# Recognizing a Helix and a Strand: An Antibody Fv on a DUF2188 Domain

## The chemical problem of the site

The target was a DUF2188 domain-containing protein, and the binder an antibody Fv with a heavy and a light chain. The site combined two unlike surfaces. Its helical part carried acids (Glu34, Asp37), amides (Gln33, Gln41, Asn45, Gln46) and two greasy residues (Ile38, Ile42). Beside it lay strand residues, Gly13, Gly14 and Thr26 to Thr29, and the loop residues Pro11, Ser12 and Asp30. A binder had to satisfy charged and polar groups while still covering the hydrophobic patch.

Target sequence: MGKNQHVTPHPSGGWQVKGEGNQKATKVTDTKQEAIDIARQIAKNQGSELIIHGKDGKIQSKDSHGNDPFPPKG

Starting design, heavy chain then light chain: VH: EVQLVESGGDLVKPGGSLKLSCAASGFLFSDVSLSWVRQTPDKRLEWVATIRQNGGSIYYPDSVKGRFTISRDNAKNTLYLQMSSLKSEDSAMYYCARLGVLSPYSESYWGQGTLVTVSA VL: DIVMTQSPSSLTVTAGEKVTMSCTSSQSLQPNPYTPIFLTWYQQKPGQPPKVLIYWASKRQSGVPDRFTGSGSGTDFTLTISSVQAEDLAVYYCQNDLEFPYTFGGGTKLELK

Predicted complex (target, then binder):
Amino acid sequence: MGKNQHVTPHPSGGWQVKGEGNQKATKVTDTKQEAIDIARQIAKNQGSELIIHGKDGKIQSKDSHGNDPFPPKG
Amino acid sequence: EVQLVESGGDLVKPGGSLKLSCAASGFLFSDVSLSWVRQTPDKRLEWVATIRQNGGSIYYPDSVKGRFTISRDNAKNTLYLQMSSLKSEDSAMYYCARLGVLSPYSESYWGQGTLVTVSA
Amino acid sequence: DIVMTQSPSSLTVTAGEKVTMSCTSSQSLQPNPYTPIFLTWYQQKPGQPPKVLIYWASKRQSGVPDRFTGSGSGTDFTLTISSVQAEDLAVYYCQNDLEFPYTFGGGTKLELK
């Protein structure tokens, strides 16, 4: 089962991609868009959601990615 | 148009100091990490420093740690490399660069370089 | 530190030939099976700075011709030029784009007969 992917601000500036429940970021990026693009690719590869946060840490959007709408698993 | 223009390369004696500058234009300077990468005479590429967009995180390899200091002035769109205790193995073309293509929408940019020669 | 190793160090070919060069990393450049592979290929033409050709091991940067293909996984990577053109004469470098310290391969020089 693939973990939902969160895009959040990084404490020292920039942004991070983190799987839900993980303590370490998968990748730290300069810009929000870079983090979104990496997280989108991960969510697509594993059929999970991309969850995008604002600078205040609050969720701004959720995107479902992958093959979930059609395949029996998912 | 993105431009990165390095300056300050010179001939210096071992043990000397030199400060490189990189003037940037054509992109939002404060949004990106910037790096110095050097190319030695044998054409090997070596990363030498990175500073994140707000200056809060700075990274060096062991080969230059303690001798080189990267800094940035976001008001002037300028990146710096202060080099001290220079050695002959520091002789190289020094490039100012934006490294890490982490997205279809991000790009890597490199300047033309500034030459540093360390010799007696 | 992730050690990047390239081979061969040089290639001499005829225009129109297919060229393949390899890059290996001492550690995986893919944190888990679902992430991108953080391997970047650069082209450096004489007198110019390096320029990105391929990111995430296999994605062509904007403006890079179809004849350039990156492939591989884990620790073993390949750059292929399907039909070499005169303008492809350069040194090609692979780079660990996963973590600091960023490290580069030693390069593969491509020359035309």
């Amino acid at each position: 089962m693939g973990k939902n992917q969160h895009v959040t601000p990084h404490p020292s500036g920039g942004w991070q991609v983190k799987g839900e429940g993980n303590q370490k970021a998968t990748k730290v990026t300069d810009t929000k868009q870079e983090a979104i693009d990496i997280a989108r690719q991960i969510a697509k590869n594993q059929g999970s959601e991309l969850i995008i946060h604002g600078k205040d840490g609050k969720i701004q959007s959720k995107d479902s990615h992958g093959n979930d709408p059609f395949p029996p698993k998912g | 148009e993105v431009q990165l223009v390095e300056s300050g390369g010179d001939l210096v004696k071992p043990g000397g100091s030199l400060k490189l500058s990189c003037a940037a234009s054509g992109f939002l300077f404060s949004d990106v990490s910037l790096s110095w990468v050097r190319q030695t005479p044998d054409k090997r590429l070596e990363w030498v420093a990175t500073i994140r967009q707000n200056g809060g995180s700075i990274y060096y390899p062991d080969s230059v740690k303690g001798r080189f200091t990267i800094s940035r002035d976001n008001a002037k769109n300028t990146l710096y490399l202060q080099m001290s205790s220079l050695k002959s193995e520091d002789s190289a073309m020094y490039y100012c660069a934006r490294l890490g293509v982490l997205s279809p929408y991000s790009e890597s940019y490199w300047g033309q370089g500034t030459l540093v020669t360390v010799s007696a | 530190d992730i050690v990047m190793t390239q081979s061969p160090s040089s290639l001499t070919v005829t225009a129109g030939e297919k060229v393949t060069m390899s890059c290996t990393s001492s550690q995986s450049l893919q944190p888990n099976p679902y992430t991108p592979i953080f391997l970047t290929w650069y082209q450096q033409k004489p007198g110019q700075p390096p320029k990105v050709l391929i990111y995430w091991a296999s994605k062509r940067q904007s403006g890079v011709p179809d004849r350039f293909t990156g492939s591989g996984s884990g620790t073993d990577f390949t750059l292929t030029i399907s039909s070499v053109q005169a303008e492809d004469l350069a040194v090609y470098y692979c780079q660990n784009d996963l973590e600091f310290p960023y490290t580069f391969g030693g390069g593969t020089k491509l020359e035309l007969k």

Binder residues are numbered sequentially along each chain. Every structure and every outcome described here was computed, not measured, so whether any of these designs really binds is unknown.

In the starting model, the heavy chain faced the acids and the glycine-containing strand, while the light chain covered Ile38, Ile42 and the nearby amides. Mutations were tried in turn, each on the working design of the moment.

## The heavy-chain CDR-H3 and the helix acids

The first variant was heavy S103T. Ser103, in CDR-H3, packed against target Glu34 and Asp37 and hydrogen-bonded to Asp37. The mutation left predicted affinity about level, and the working design stayed as it was. Thr103 kept all of these contacts, while its neighbors shifted: Val101 took over packing on Lys27 and Thr29 from Leu102. Threonine retains serine's hydroxyl, which probably explains the even result.

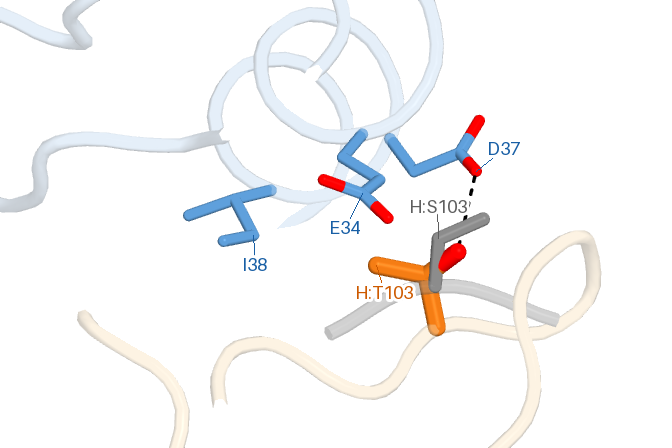
Heavy S103T beside target Glu34, Asp37 and Ile38, with the old side chain in gray, the new one in orange and the target in blue. In every panel, a dashed line is a polar contact in that particular model; the discussion ignores those that don't recur across predictions.

Two positions along the same loop, heavy Y105S replaced a tyrosine that packed on target Gln33 and Asp37. This variant came out ahead in the prediction and became the working design. Ser105 still packed on Gln33, and it now hydrogen-bonded to Asp37 through both its backbone and its side chain. A small hydroxyl-bearing residue likely suited the acid better than a large ring did.

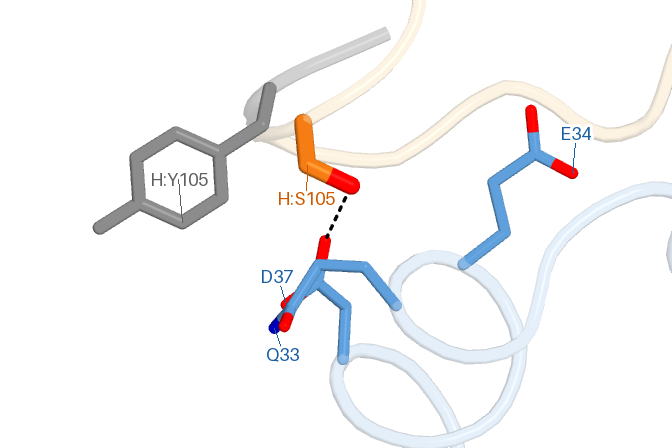
Heavy Y105S beside target Gln33, Glu34 and Asp37.

## The heavy-chain CDR-H2 and its surroundings

The next variant joined four mutations: heavy R52S/S57H/P104R and light P36W. In CDR-H2, Arg52 hydrogen-bonded to the backbone of target Gly13 and Thr29, and Ser57 to Ser12. Pro104 in CDR-H3 packed on Asp37, and light Pro36 in CDR-L1 packed on Ile38 and Gln41. The combination was predicted to impair binding severely, and it was not carried forward. The model could not place the new side chains reliably against the target, so it offers no contact-level explanation and no way to divide the blame.

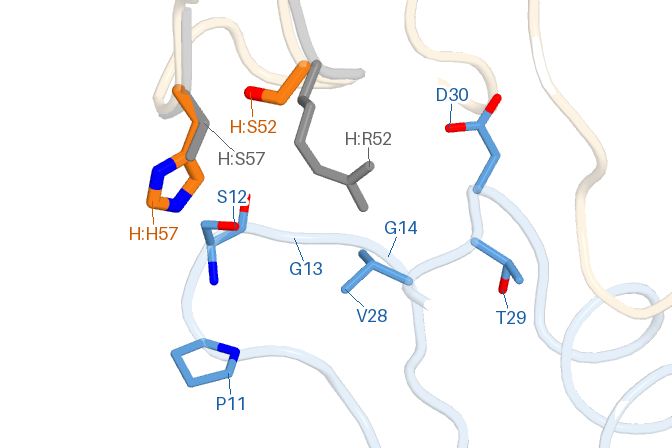
Heavy R52S and S57H, laid onto the earlier design's pose, near target Ser12, Gly13, Thr29 and Asp30.

Another fourfold variant followed: heavy G55P/E107K with light Q61Y/F100K. None of the four original residues had a steady contact with the target. The variant ranked higher and became the working design, although none of the replacements touched the target steadily either. Nearby, Leu102 regained packing on Thr29 and Ser103 on Glu34, while Val101 lost its hold on Thr29. These small shifts do not account for the predicted gain, nor do they show which mutation mattered.

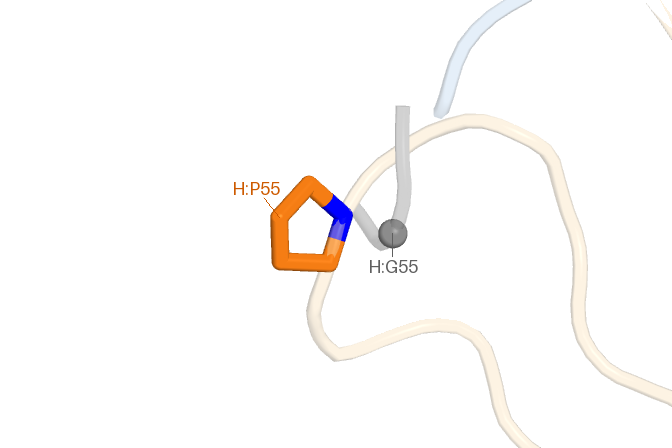
Heavy G55P in CDR-H2, with no target residue close enough to be drawn.

Heavy R52M was then paired with light L98E. Arg52 now hydrogen-bonded to target Ser12 and the backbone of Gly13, and formed a salt bridge with Asp30. Light Leu98, in CDR-L3, hydrogen-bonded to Lys27 through its backbone. The pair made no clear difference to predicted binding, and the working design was retained. Met52 merely grazed Ser12 and Val28, whereas Glu98 kept the backbone bond. An acid near Lys27 may have compensated for the lost arginine contacts, but the pair was never separated.

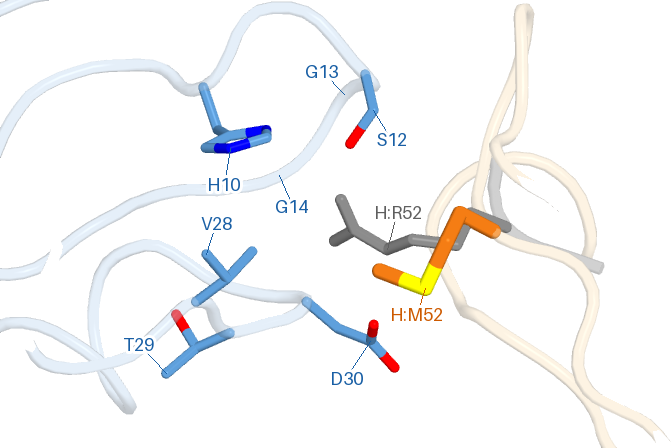
Heavy R52M near target Ser12, Gly13, Val28 and Asp30.

## CDR-H3 where strand meets helix

Heavy L102T altered a leucine that packed on target Lys27 and Thr29. Predicted affinity was essentially unchanged, so the mutation was not adopted. Thr102 still packed on Lys27 but no longer on Thr29. The leucine's extra hydrophobic bulk apparently contributed little here.

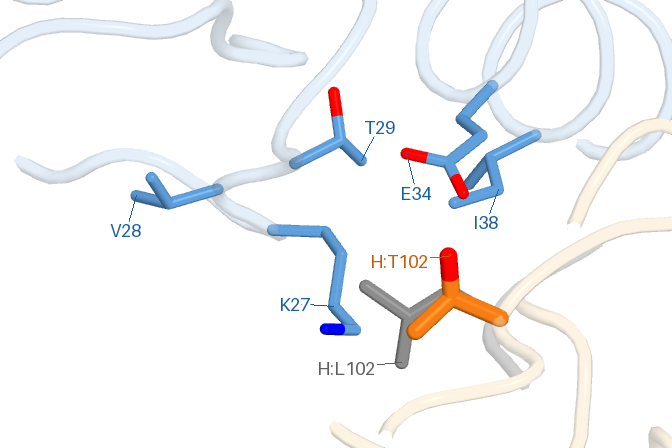
Heavy L102T near target Lys27 and Thr29.

Position 103 was revisited with heavy S103Y, replacing the serine that packed on target Glu34 and Asp37 and hydrogen-bonded to Asp37. The variant ranked lower, and Ser103 was kept. Tyr103 hydrogen-bonded to the backbone of Glu34 and packed on Asp37 and Ile38. Meanwhile, Arg52 lost its salt bridge with Asp30, Leu102 its packing on Thr29 and Pro104 its packing on Asp37. The larger side chain probably gained its own contacts at its neighbors' expense.

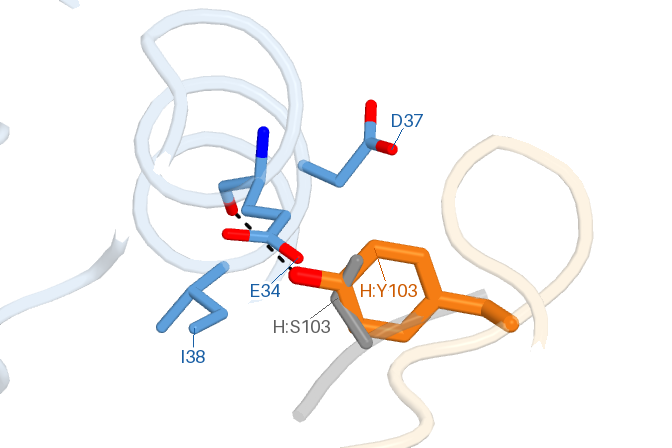
Heavy S103Y near target Glu34, Asp37 and Ile38, with the old binder laid onto the new pose.

## From the Ser12 loop to the hydrophobic helix face

The following variant combined heavy N54K with light P33V. Asn54, in CDR-H2, packed on target Ser12 and Gly13; light Pro33, in CDR-L1, had no steady contact. The prediction showed no meaningful change, and neither mutation was carried forward. Lys54 preserved the packing and added a hydrogen bond between its backbone and that of Ser12, while Val33 remained clear of the target. The extra bond brought no visible advantage, for reasons the contacts do not reveal.

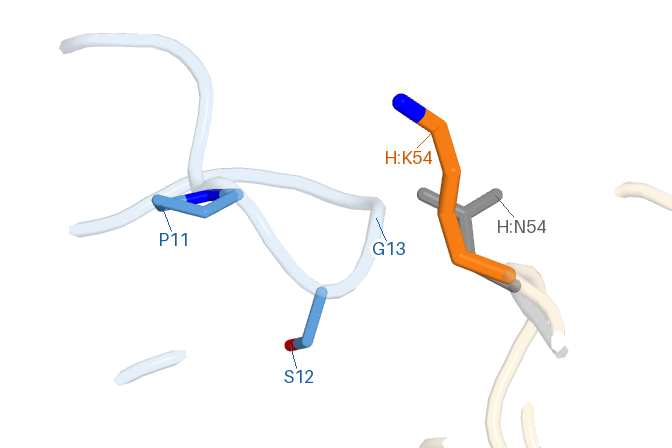
Heavy N54K beside target Pro11, Ser12 and Gly13.

Light P36T tested the CDR-L1 proline that packed on target Ile38 and Gln41. It was predicted to impair binding, and Pro36 stayed. Thr36 packed on Gln41 alone. A more polar side chain was probably a poorer partner for the greasy Ile38.

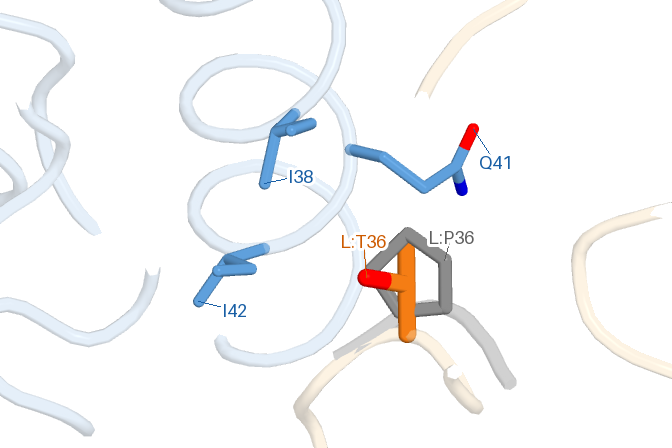
Light P36T near target Ile38, Gln41 and Ile42.

The double variant heavy S103A/S106I returned to CDR-H3. Ser103 packed on target Glu34 and Asp37 and hydrogen-bonded to Asp37; Ser106 packed on and hydrogen-bonded to Glu34. Together the mutations came out behind in the prediction, and both serines were kept. Ala103 packed only on Asp37, and Ile106 packed on Gln33 and Glu34. Arg98 also lost its salt bridge with Asp30, and Leu102 its packing on Thr29. Removing two hydroxyls from an acidic surface is a plausible cause, though the mutations' separate effects are unknown.

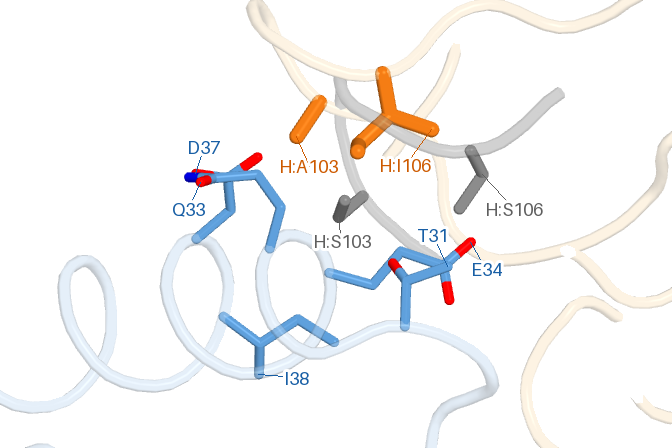
Heavy S103A and S106I near target Gln33, Glu34 and Asp37.

Light Y34S/P36W changed two CDR-L1 residues. Tyr34 hydrogen-bonded through its backbone to target Asn45 and packed on Asn45 and Gln46; Pro36 packed on Ile38 and Gln41. Predicted affinity decreased sharply, and the working design stood. Ser34 reached only Gln46, Trp36 packed only on Gln41, and neighboring Thr35 lost Ile42. The small serine probably covered less of the helix than tyrosine had, but the share owed to each mutation cannot be separated.

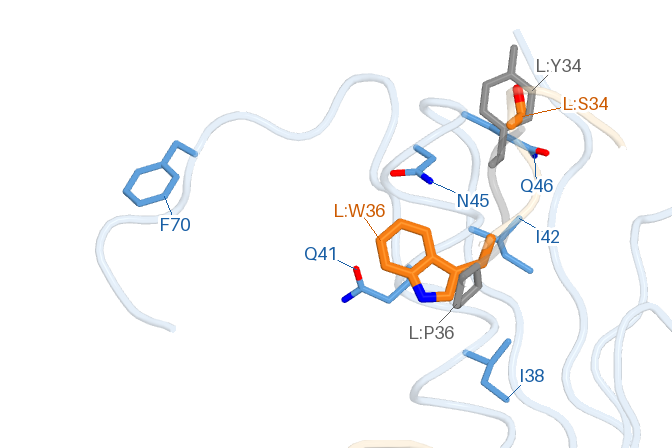
Light Y34S and P36W near target Ile38, Gln41, Asn45 and Gln46.

## The edges of the heavy-chain footprint

Heavy D31S, in CDR-H1, replaced an aspartate that only brushed target Asp30. The variant ranked level with the working design, which was left unchanged. Ser31 touched Asp30 just as lightly, while Ser57 gained packing on Ser12. With so little contact before or after, a small effect is unsurprising.

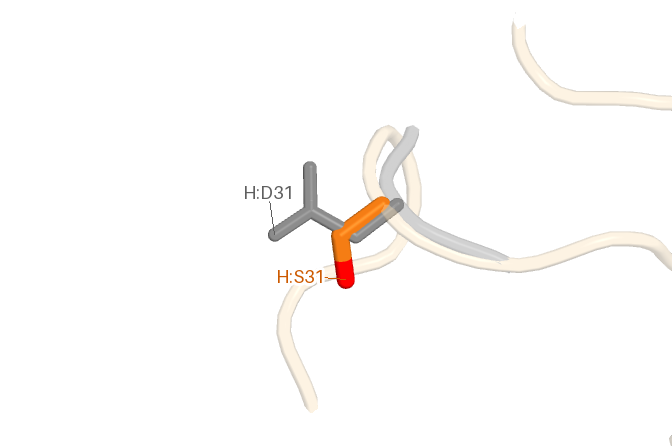
Heavy D31S in CDR-H1, with no target residue close enough to be drawn.

Heavy S105L was joined with light F38Y. Ser105 packed on target Gln33 and hydrogen-bonded to Asp37 through both backbone and side chain; light Phe38 packed on Lys27 and Ile38. The pair was predicted to weaken binding greatly and was set aside. Leu105 retained only the Gln33 contact, and Tyr38 only that with Lys27. Light Pro36 lost Gln41, despite new packing by heavy Gln53 on Gly13 and Ser57 on Ser12. Leucine's inability to hydrogen-bond through its side chain probably hurt beside Asp37, but Tyr38 may have contributed.

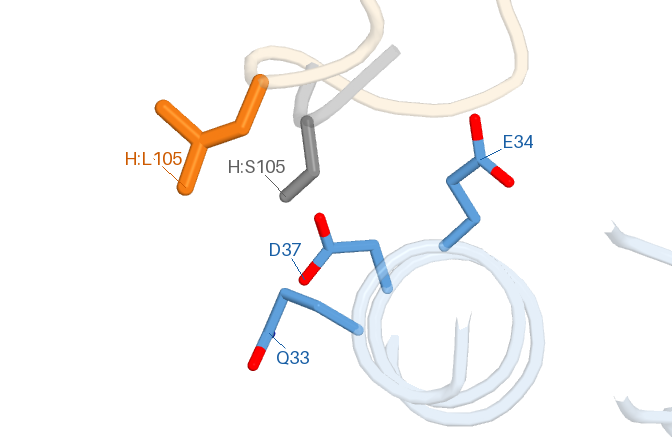
Heavy S105L near target Gln33, Glu34 and Asp37.

Heavy Q53N/L102N combined CDR-H2 and CDR-H3. Gln53 lightly touched target Gly13, Gly14 and Asp30, while Leu102 packed on Lys27 and Thr29. Predicted binding held steady, and neither mutation was adopted. Asn53 grazed only Asp30, Asn102 packed only on Lys27, and Ser105 lost its packing on Gln33. The lost contacts were apparently of modest value, or were offset in ways the model does not show.

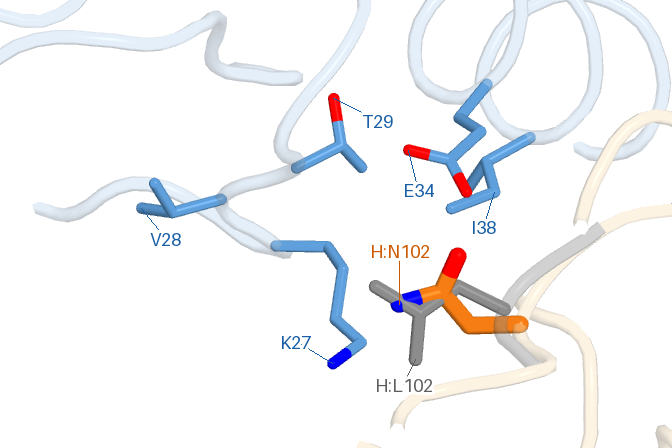
Heavy L102N near target Lys27 and Thr29.

## The light-chain CDR-L1 at the strand

Heavy G56S was combined with light P31Y. Neither Gly56, in CDR-H2, nor Pro31, in CDR-L1, had a steady target contact. The variant was predicted to improve binding and became the working design. Tyr31 packed on target Thr26 and Lys27, hydrogen-bonding to Lys27 and to the backbone of Thr26. Ser56 still made no steady contact, though nearby Arg52 and Ser57 gained packing on Ser12, and Gln53 on Gly13. The tyrosine's combined aromatic and polar character probably helped, but a contribution from Ser56 cannot be excluded.

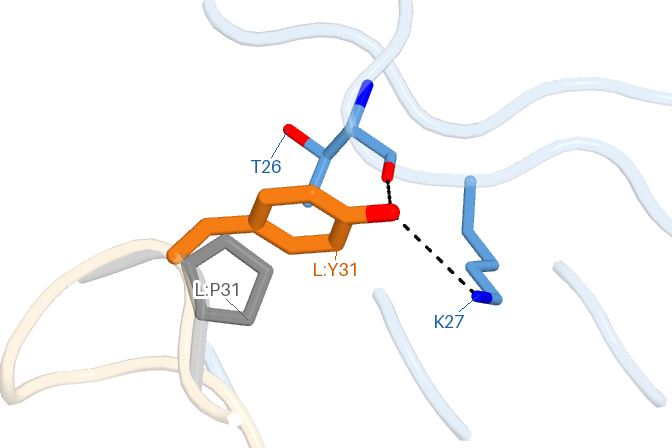
Light P31Y beside target Thr26 and Lys27.

This last variant was the overall best, with a predicted affinity far above that of the starting design.

Final design, heavy chain then light chain: VH: EVQLVESGGDLVKPGGSLKLSCAASGFLFSDVSLSWVRQTPDKRLEWVATIRQNPSSIYYPDSVKGRFTISRDNAKNTLYLQMSSLKSEDSAMYYCARLGVLSPSSKSYWGQGTLVTVSA VL: DIVMTQSPSSLTVTAGEKVTMSCTSSQSLQYNPYTPIFLTWYQQKPGQPPKVLIYWASKRYSGVPDRFTGSGSGTDFTLTISSVQAEDLAVYYCQNDLEKPYTFGGGTKLELK

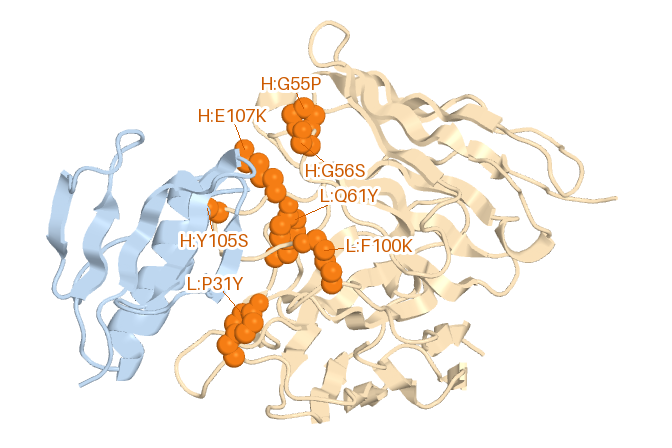
The whole final complex, with the target in pale blue, the binder in pale orange and the side chains that differ from the start as orange spheres.

## What this target wants from a binder

The predictions favored small, hydroxyl-bearing side chains where CDR-H3 met the helix acids. At heavy 103, serine and threonine were equivalent and tyrosine was worse; alanine also fared worse, but only alongside S106I. At heavy 105, serine outranked tyrosine, and leucine appeared in a much poorer pair. Large or purely greasy residues beside Asp37 therefore looked best avoided.

On the light chain, Pro36 was favored over threonine, and tryptophan there appeared only in combinations that fared badly. Contact with Ile38 cannot be the whole reason, since Pro36 touched only Gln41 in the final model. Keeping Tyr34 and Phe38 was the safer choice, though each was changed only alongside another mutation. At light 31, tyrosine offered a promising partner for Lys27 and Thr26, with the credit shared with G56S.

Other positions were more forgiving. Heavy 102 accepted threonine alone, and asparagine in a pair, without a clear penalty. Arg52 made several polar contacts around Ser12, Gly13 and Asp30, yet methionine matched it when paired with L98E, so its necessity remained unsettled. Arg98, which bridged Asp30 and Glu34 in the final model, was never varied; keeping its positive charge is a reasonable inference, not a tested lesson.